The starting design is an 89-residue minibinder against a GIY-YIG nuclease family protein from an unclassified Streptococcus, possibly a single domain of it. All structures are computed, and so is every verdict on whether a change strengthens, weakens or maintains binding.

Target sequence: MVKETKAYLYVLRCRDNSLYTGYTTNIDRRLKTHQTGKGAKYTKSRLPVELIYWESFDSKSQAMSAESLFKQKTRRQKLDYIASKTASFKD

Starting design: NKKKKKDDDDDKRKRIIIRILNEIFMFLDRLILNAQDEIADIDEELKEEDSKKKKAKKKAIKAILKAIIKILDAMQDILEALIEKVKAQ

Co-folded model of the target and the binder:
């Protein structure tokens, strides 16, 4: 059986309070890339950035789909979604 | 009122153009980051690869990805200049 590579949807809060959404196969490496200014030009100009949410998926395709759907949300919808996911263990 | 409406229409057009340019810029960011992930995955595979032929193929793919990143980075520089030019109008 071919092992599927886990992939991640992630959300950063930038210095200007804007939200940056992406996907990656390695969240720790990707966060370091952003924080050192070697990744996205968008986040380089808005450092420091804070990882405020991530969610794992069983494949790159699933993470890409989740990222696409998440990007379609308004800022309020994004923050509500994140809040609902971080509060779910209280239920 | 026609002067104010024309100015409002021009401002709306500028916002649409800037939005399009920013969307392309953000798409290029994502492509660059994903290419960097692929390069990192290849580097890990090279640590465990014993075949000289397979190593050479993986190194060739890595070189292509690096060239793609250079092209995308140059495109982003152009987009930044265009965004600033439109904002200055």
């Amino acid at each position: 059986m071919v092992k599927e590579t886990k992939a991640y949807l992630y959300v950063l809060r930038c210095r200007d309070n804007s939200l940056y959404t992406g996907y990656t196969t390695n969240i720790d490496r990707r966060l370091k890339t952003h924080q050192t200014g070697k990744g996205a030009k968008y986040t380089k100009s808005r450092l420091p950035v804070e990882l405020i949410y991530w969610e794992s998926f069983d494949s790159k395709s699933q993470a890409m789909s989740a990222e696409s759907l998440f990007k379609q949300k308004t800022r309020r919808q994004k923050l509500d979604y994140i809040a609902s996911k971080t509060a779910s263990f209280k239920d | 009122n026609k002067k104010k409406k024309k100015d409002d229409d021009d401002d709306k057009r500028k916002r649409i153009i800037i939005r399009i340019l920013n969307e392309i810029f953000m798409f290029l960011d994502r492509l660059i980051l994903n290419a960097q992930d692929e390069i990192a995955d290849i580097d890990e595979e090279l640590k465990e690869e014993d075949s000289k032929k397979k190593k050479a193929k993986k190194k060739a793919i890595k070189a292509i990805l690096k060239a793609i990143i250079k092209i995308l980075d140059a495109m982003q520089d152009i987009l930044e200049a265009l965004i600033e030019k439109v904002k200055a109008q």

Helix 1 of the binder makes most of the contacts. Its M26 lies against target Y20 and Y42, D29 hydrogen-bonds to the backbone of target K41 and Y42, and L33 nestles among target Y20, R30, H34, G39 and A40. Further along, N34 meets target Y23, and acidic side chains pair with target R29, R30 and K60. Helix 2 gathers around target K41.

Each candidate is made from the incumbent, the best design so far, and compared with it. Substitutions always refer to the binder.

## Candidate 1: F25→I + D37→E + A40→F

In helix 1, F25 rests on target K41 and A40 on target R29, while D37 hydrogen-bonds to target T24 and forms salt bridges with target R29 and R30. Introducing F25→I + D37→E + A40→F greatly increases predicted affinity, and this candidate becomes the incumbent.

I25 touches target Y42 as well as K41, and F40 lies on target R29. E37 keeps the aspartate's partners and also reaches target T25, including its backbone. Elsewhere, binder N22 gains a hydrogen bond to target R46, while binder D41 loses its salt bridge to target R29. This comparison alone cannot divide the credit.

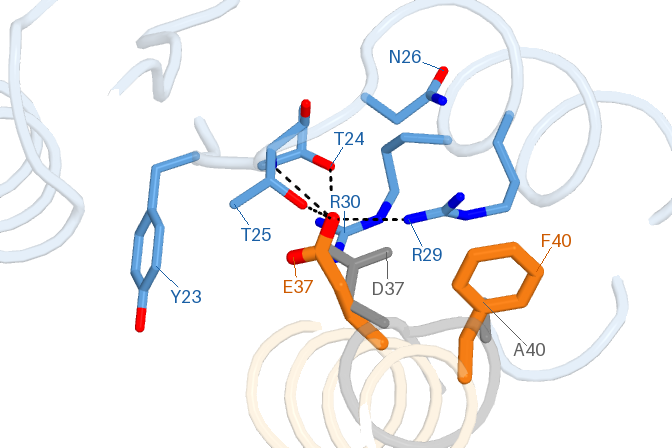
D37→E and A40→F near target T24, T25, R29 and R30, with old side chains gray, new ones orange and target residues blue. Throughout, dashed lines are the polar contacts of just the one model drawn; only those that persist from model to model count as bonds in the text.

## Candidate 2: F40→K

F40 lies against target R29. The F40→K substitution severely compromises predicted affinity. Lysine still touches the arginine, but probably brings charge repulsion where the ring offered a neutral surface.

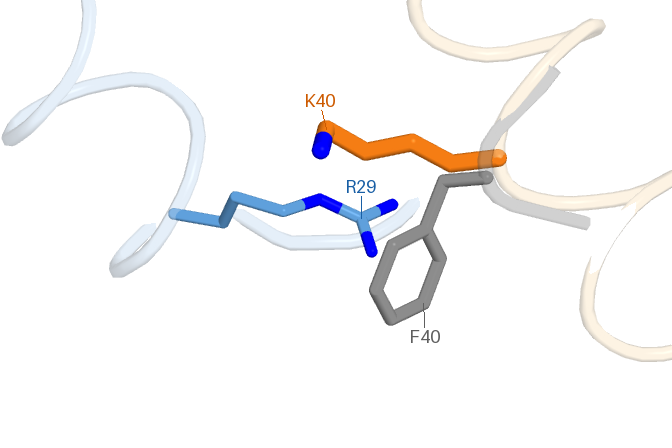
F40→K beside target R29.

## Candidate 3: Q36→I

Q36, in helix 1, only grazes target T33, K38 and G39. Carrying Q36→I, the binder is predicted to bind worse than the incumbent. Isoleucine finds no lasting partner, and binder N34 loses its hydrogen bond to target Y23. A branched, nonpolar side chain may suit this polar edge poorly, though the contacts give no firm explanation.

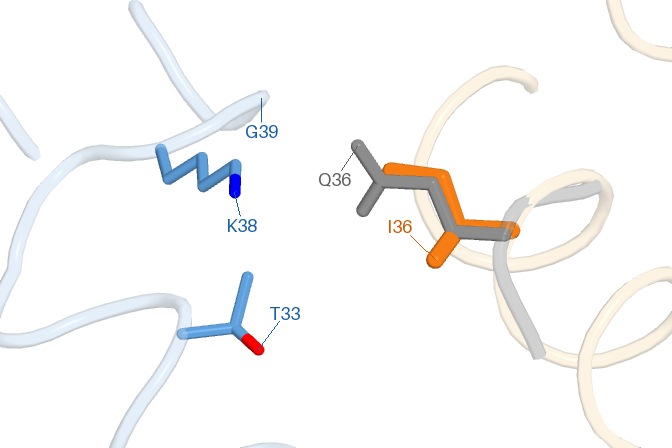
Q36→I with target T33, K38 and G39.

## Candidate 4: N34→H

N34 sits against target Y23 and hydrogen-bonds to it. Introducing N34→H sharply decreases computed affinity. Histidine touches target Y23 and M64 and bonds to target E67, but the bond to Y23 disappears. Binder N22, I25 and M26 also lose contacts, suggesting that the larger ring shifts the helix.

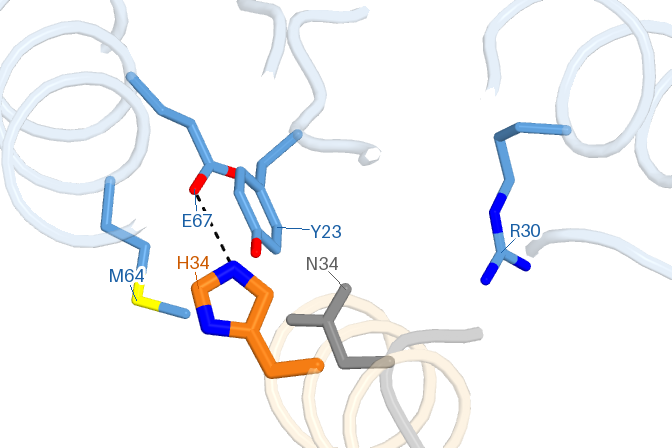
N34→H with target Y23, R30, M64 and E67.

## Candidate 5: N34→H + E37→D + D73→S

N34 bonds to target Y23, and E37 engages target T24, T25, R29 and R30. In helix 2, D73 forms a salt bridge with target K41. Together, N34→H + E37→D + D73→S heavily compromise predicted affinity.

H34 touches target Y23 without bonding, D37 falls short of target T25, and S73 only brushes target K41. The histidine was already costly alone, but the others may contribute.

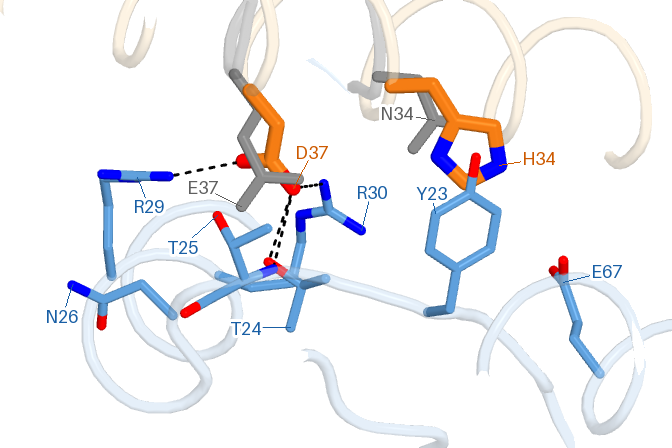
E37→D and N34→H near target Y23, T24, T25, R29 and R30.

## Candidate 6: E37→D

E37 hydrogen-bonds to target T24 and T25 and pairs with target R29 and R30. With E37→D alone, the binder is expected to bind worse than the incumbent. Aspartate keeps the salt bridges and the bond to target T24 but loses target T25. Since the charge is the same, glutamate's extra methylene probably matters for reach.

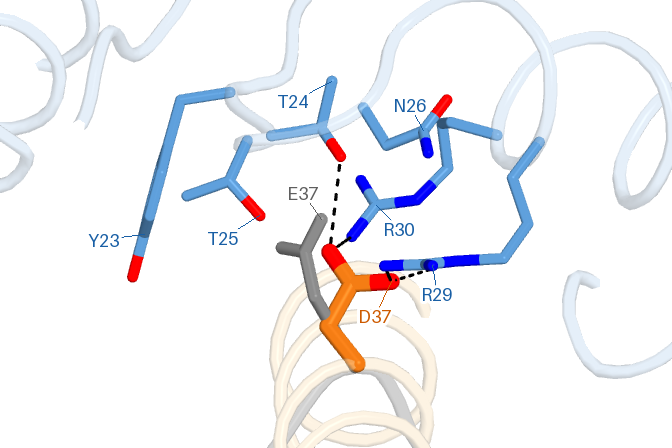
E37→D with target T24, T25, R29 and R30.

## Candidate 7: R30→G

Binder R30, in helix 1, forms a salt bridge with target E67 but also lies near the positive target K71. Introducing R30→G leaves predicted affinity essentially unchanged. Glycine gives up the bridge and makes a backbone hydrogen bond to target Y20. That bond and relief from repulsion may offset the loss. The incumbent keeps its arginine.

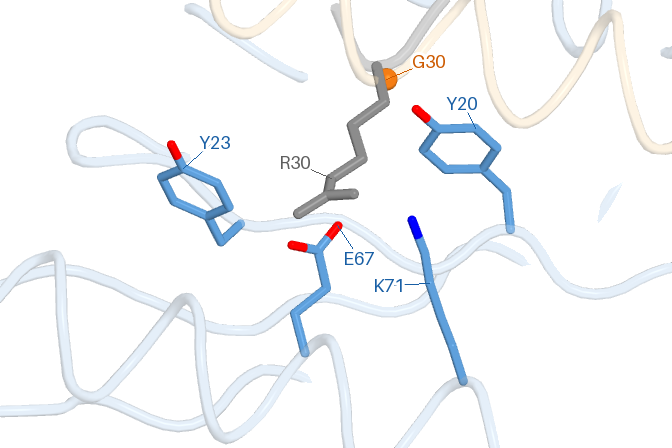
Binder R30→G with target Y20, Y23, E67 and K71.

## Candidate 8: D73→S

D73 pairs with target K41. The D73→S substitution, made alone, spares predicted affinity and is not adopted. Serine hardly reaches the lysine, so this salt bridge appears dispensable, perhaps because binder D77 offers another negative charge nearby.

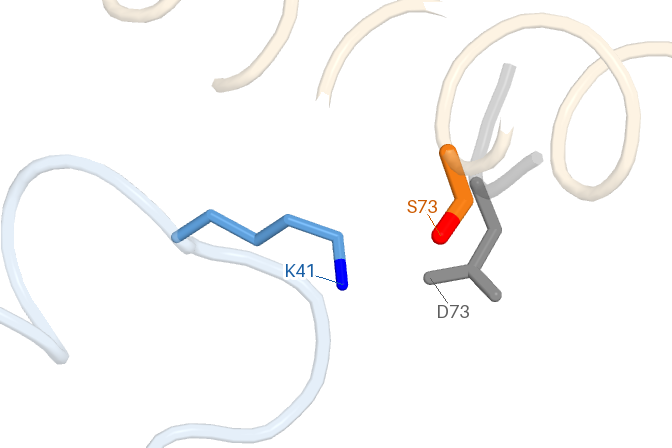
D73→S beside target K41.

## Candidate 9: L33→E

L33 fits against target R30, T33, G39 and A40, and its backbone hydrogen-bonds to that arginine. Carrying L33→E, the binder is predicted to bind far worse than the incumbent. No reliable bound arrangement emerges. A likely cause is the cost of stripping water from a carboxylate in a snug site, even with an arginine close by.

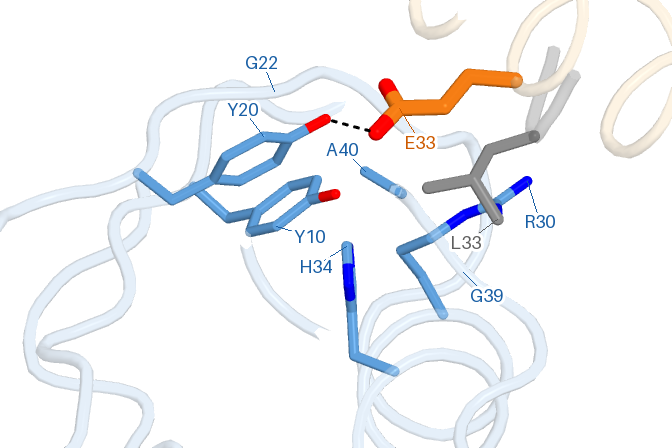
L33→E amid target Y20, R30, H34, G39 and A40.

## Candidate 10: E37→H

E37 links target T24 and T25 with target R29 and R30. Introducing E37→H greatly decreases predicted affinity, and the binder's placement becomes uncertain. Histidine lacks the negative charge for the arginines, and its ring probably cannot reproduce glutamate's bonds to the threonines.

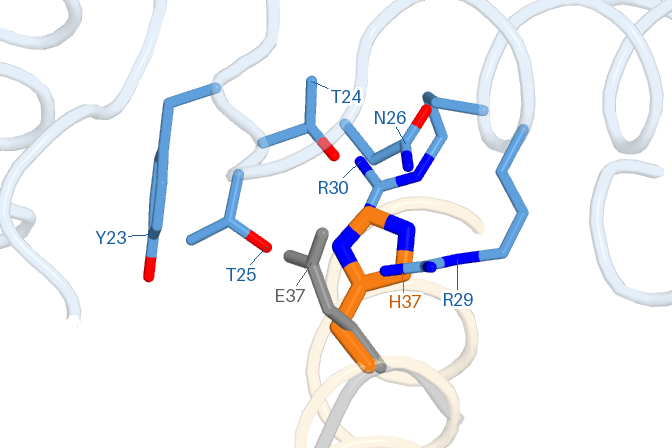
E37→H laid onto the earlier design's pose, near target T24, T25, R29 and R30.

## Candidate 11: Q76→G

Q76, in helix 2, leans on target K41. The Q76→G substitution boosts predicted affinity, and this candidate becomes the incumbent. Glycine makes only glancing contact with the lysine, and no new interaction accounts for the gain. Removing the side chain might give target K41 more room, but that is conjecture.

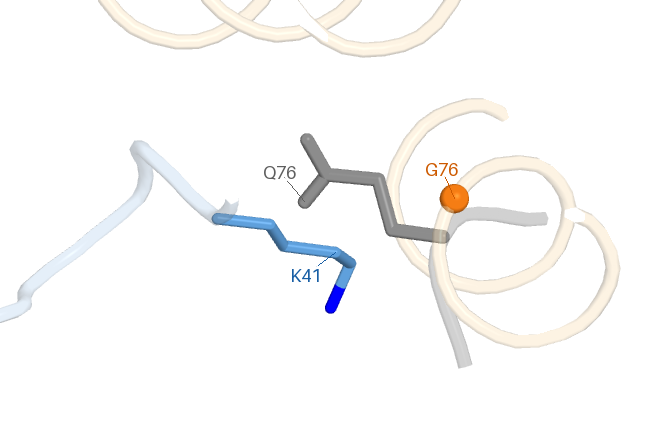
Q76→G beside target K41.

## Candidate 12: D29→E + D41→E + D73→E

D29 touches target Y20 and A40 and hydrogen-bonds to the backbone of target K41 and Y42. D41, further along helix 1, pairs with target K60, and D73 with target K41. Carrying D29→E + D41→E + D73→E, the binder is expected to bind far worse than the incumbent.

The complex has no dependable geometry, although every charge is preserved. Lengthening D29 is a plausible cause, because bonds to a backbone demand precise spacing, but none of these substitutions is tested alone.

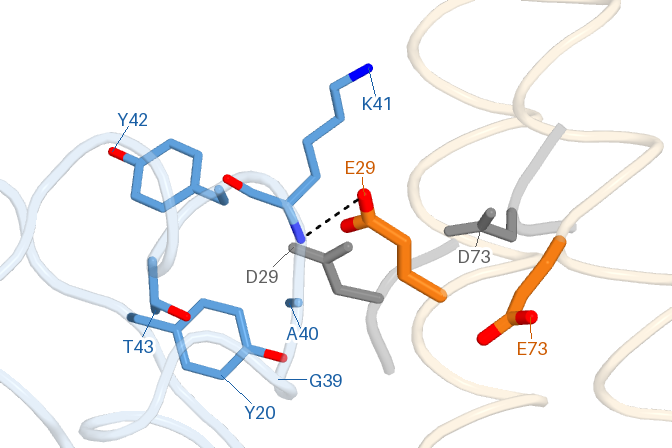
D29→E and D73→E near target Y20, A40, K41 and Y42.

## Candidate 13: D73→S

With G76 now in place, D73 still forms its salt bridge to target K41. Introducing D73→S leaves computed affinity about the same, and the incumbent stays. This time serine hydrogen-bonds to the lysine, again suggesting that the position needs no charge.

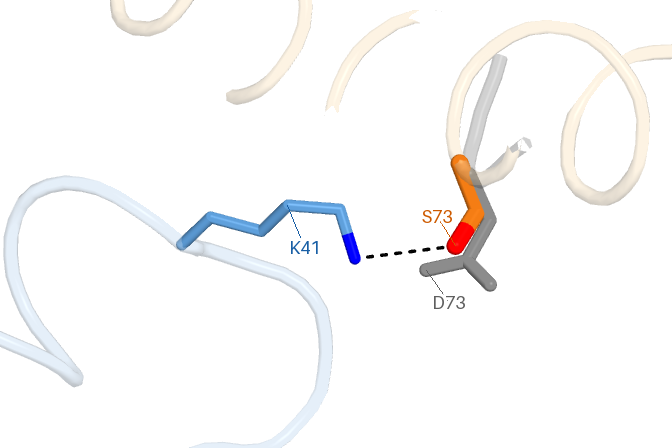
D73→S with target K41.

## Candidate 14: I32→Y + N34→F + D73→S

I32, in helix 1, rests on target G39, N34 bonds to target Y23, and D73 pairs with target K41. The I32→Y + N34→F + D73→S combination severely compromises predicted affinity.

Y32 stays on target G39 and S73 bonds to target K41. F34 touches target Y23 and M64 but cannot make asparagine's hydrogen bond. As serine was tolerated alone, suspicion falls on the aromatic substitutions. F34 echoes the histidine result, though Y32 may share the blame.

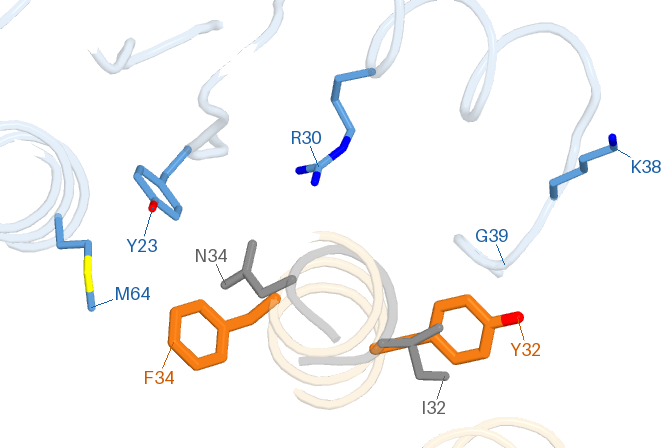
N34→F and I32→Y near target Y23, G39 and M64.

## Candidate 15: N34→H

In the G76 incumbent, N34 retains its hydrogen bond to target Y23. Carrying N34→H, the binder is predicted to bind worse than the incumbent. Histidine again trades that bond for one to target E67 and contact with target M64. Binder M26 loses contact with target Y20, and binder E38 with target K60. The new contacts apparently do not compensate for the disturbed fit.

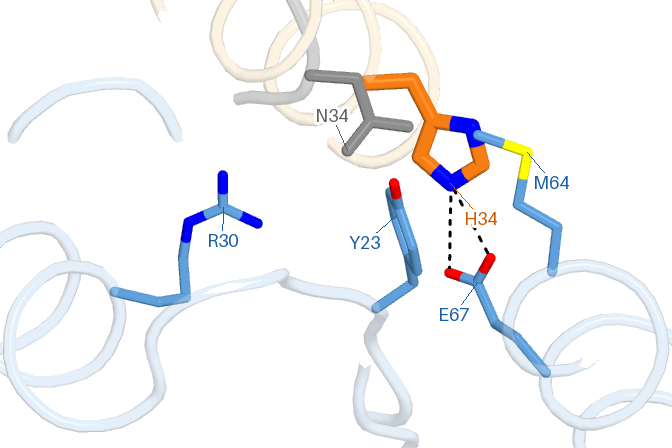
N34→H among target Y23, R30, M64 and E67.

## Candidate 16: F40→L

F40 covers part of target R29. Introducing F40→L leaves predicted affinity about unchanged, so phenylalanine stays. Leucine touches the same arginine. Set beside the lysine result, this suggests that a sizeable nonpolar side chain serves here, aromatic or not.

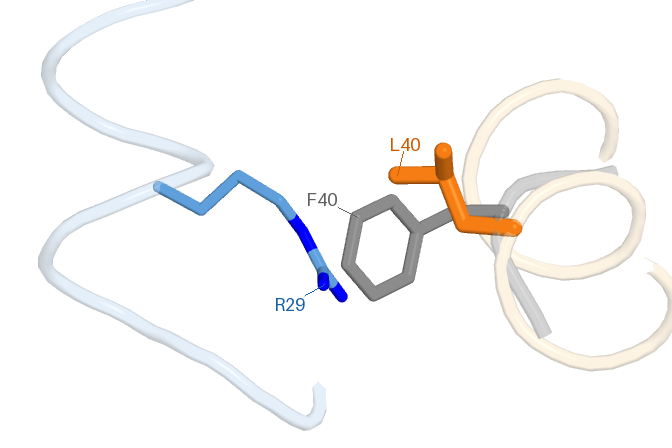
F40→L beside target R29.

## Candidate 17: I32→K + E38→Q + E80→R

I32 touches target G39, E38 in helix 1 forms a salt bridge with target K60, and E80 in helix 2 lies against target K41. The I32→K + E38→Q + E80→R combination strongly compromises computed affinity.

K32 adds a hydrogen bond to the backbone of target G39, Q38 has no stable partner, and R80 remains against target K41. Each substitution makes the binder more positive opposite a surface rich in lysine and arginine. That may explain the drop, but their separate effects are unknown.

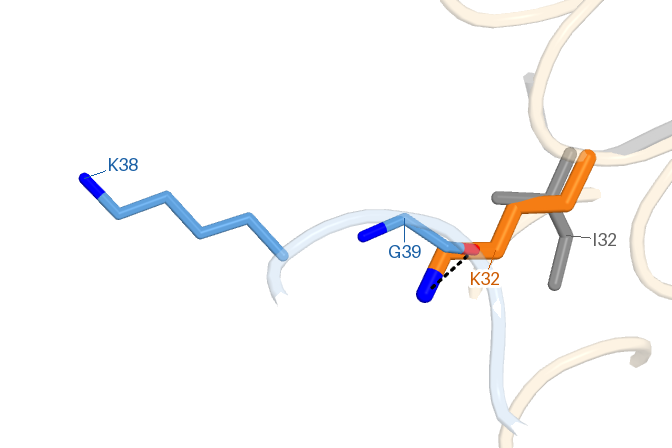
I32→K with target K38 and G39.

## Candidate 18: R30→A + L33→A + E37→R

Binder R30 pairs with target E67, L33 fits against target R30 and A40, and E37 engages target T24, T25, R29 and R30. Carrying R30→A + L33→A + E37→R, the binder is expected to bind far worse than the incumbent, and it cannot be placed with confidence.

Losing the binder's R30 side chain was tolerated earlier. The likelier causes are the gap left by shrinking L33 and the positive charge now facing the target's arginines.

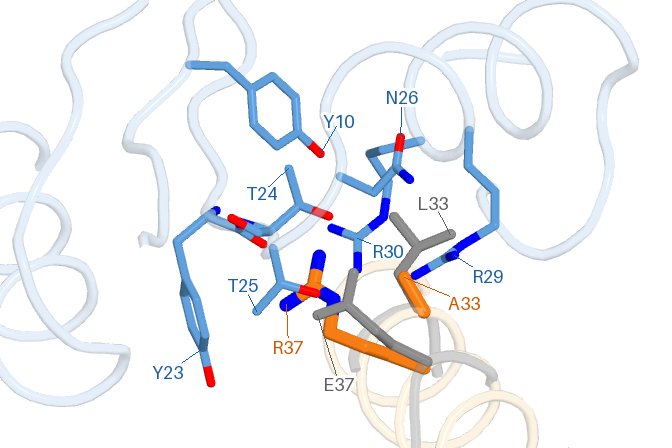
E37→R and L33→A laid onto the earlier design's pose, near target Y23, T24, T25, R29 and R30.

## Candidate 19: E38→D

E38 forms a salt bridge with target K60. The E38→D substitution spares predicted affinity and is not adopted. Aspartate keeps the bridge, probably because a flexible lysine can accommodate a shorter partner.

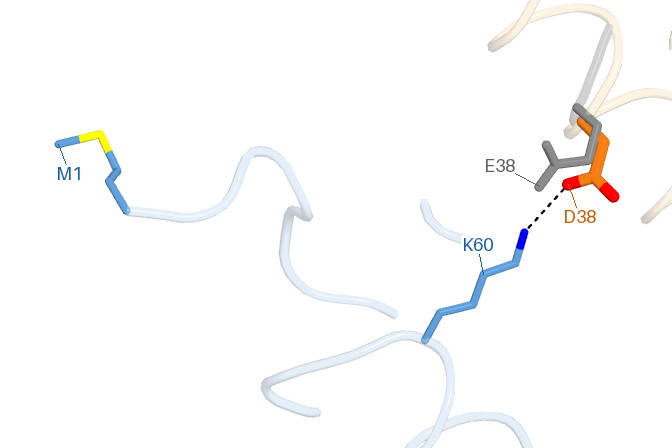
E38→D with target M1 and K60.

## The final design

The best design overall is candidate 11, carrying F25→I + D37→E + A40→F + Q76→G. It is predicted to bind far better than the start, with a confidently modelled interface.

Final sequence: NKKKKKDDDDDKRKRIIIRILNEIIMFLDRLILNAQEEIFDIDEELKEEDSKKKKAKKKAIKAILKAIIKILDAMGDILEALIEKVKAQ

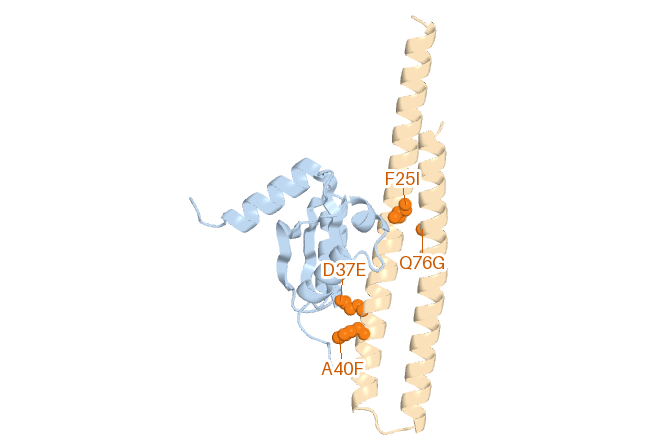
The whole final complex, with the target pale blue, the binder pale orange and side chains that differ from the start as orange spheres.

## What this target wants

The predictions favor a helix with well-fitted acidic and nonpolar side chains facing the target's largely positive surface. Binder positions 33, 34, 37 and 40 give the clearest evidence. They favor leucine at 33 against target R30 and A40, asparagine at 34 bonding to target Y23, glutamate at 37 reaching target T24, T25, R29 and R30, and phenylalanine or leucine at 40 on target R29.

Binder I25, M26 and D29 hold the region around target Y20, K41 and Y42, although their individual contributions are untested. In helix 2, glycine is favored over glutamine at 76. There is latitude at binder position 30, which tolerates glycine, at 73, which tolerates serine, and at 38, where either acid serves.

The predictions argue against an acid at binder position 33, rings at 34, isoleucine at 36, aspartate or histidine at 37, and lysine at 40. Combinations that add positive charge or lengthen the interface aspartates together also fare poorly.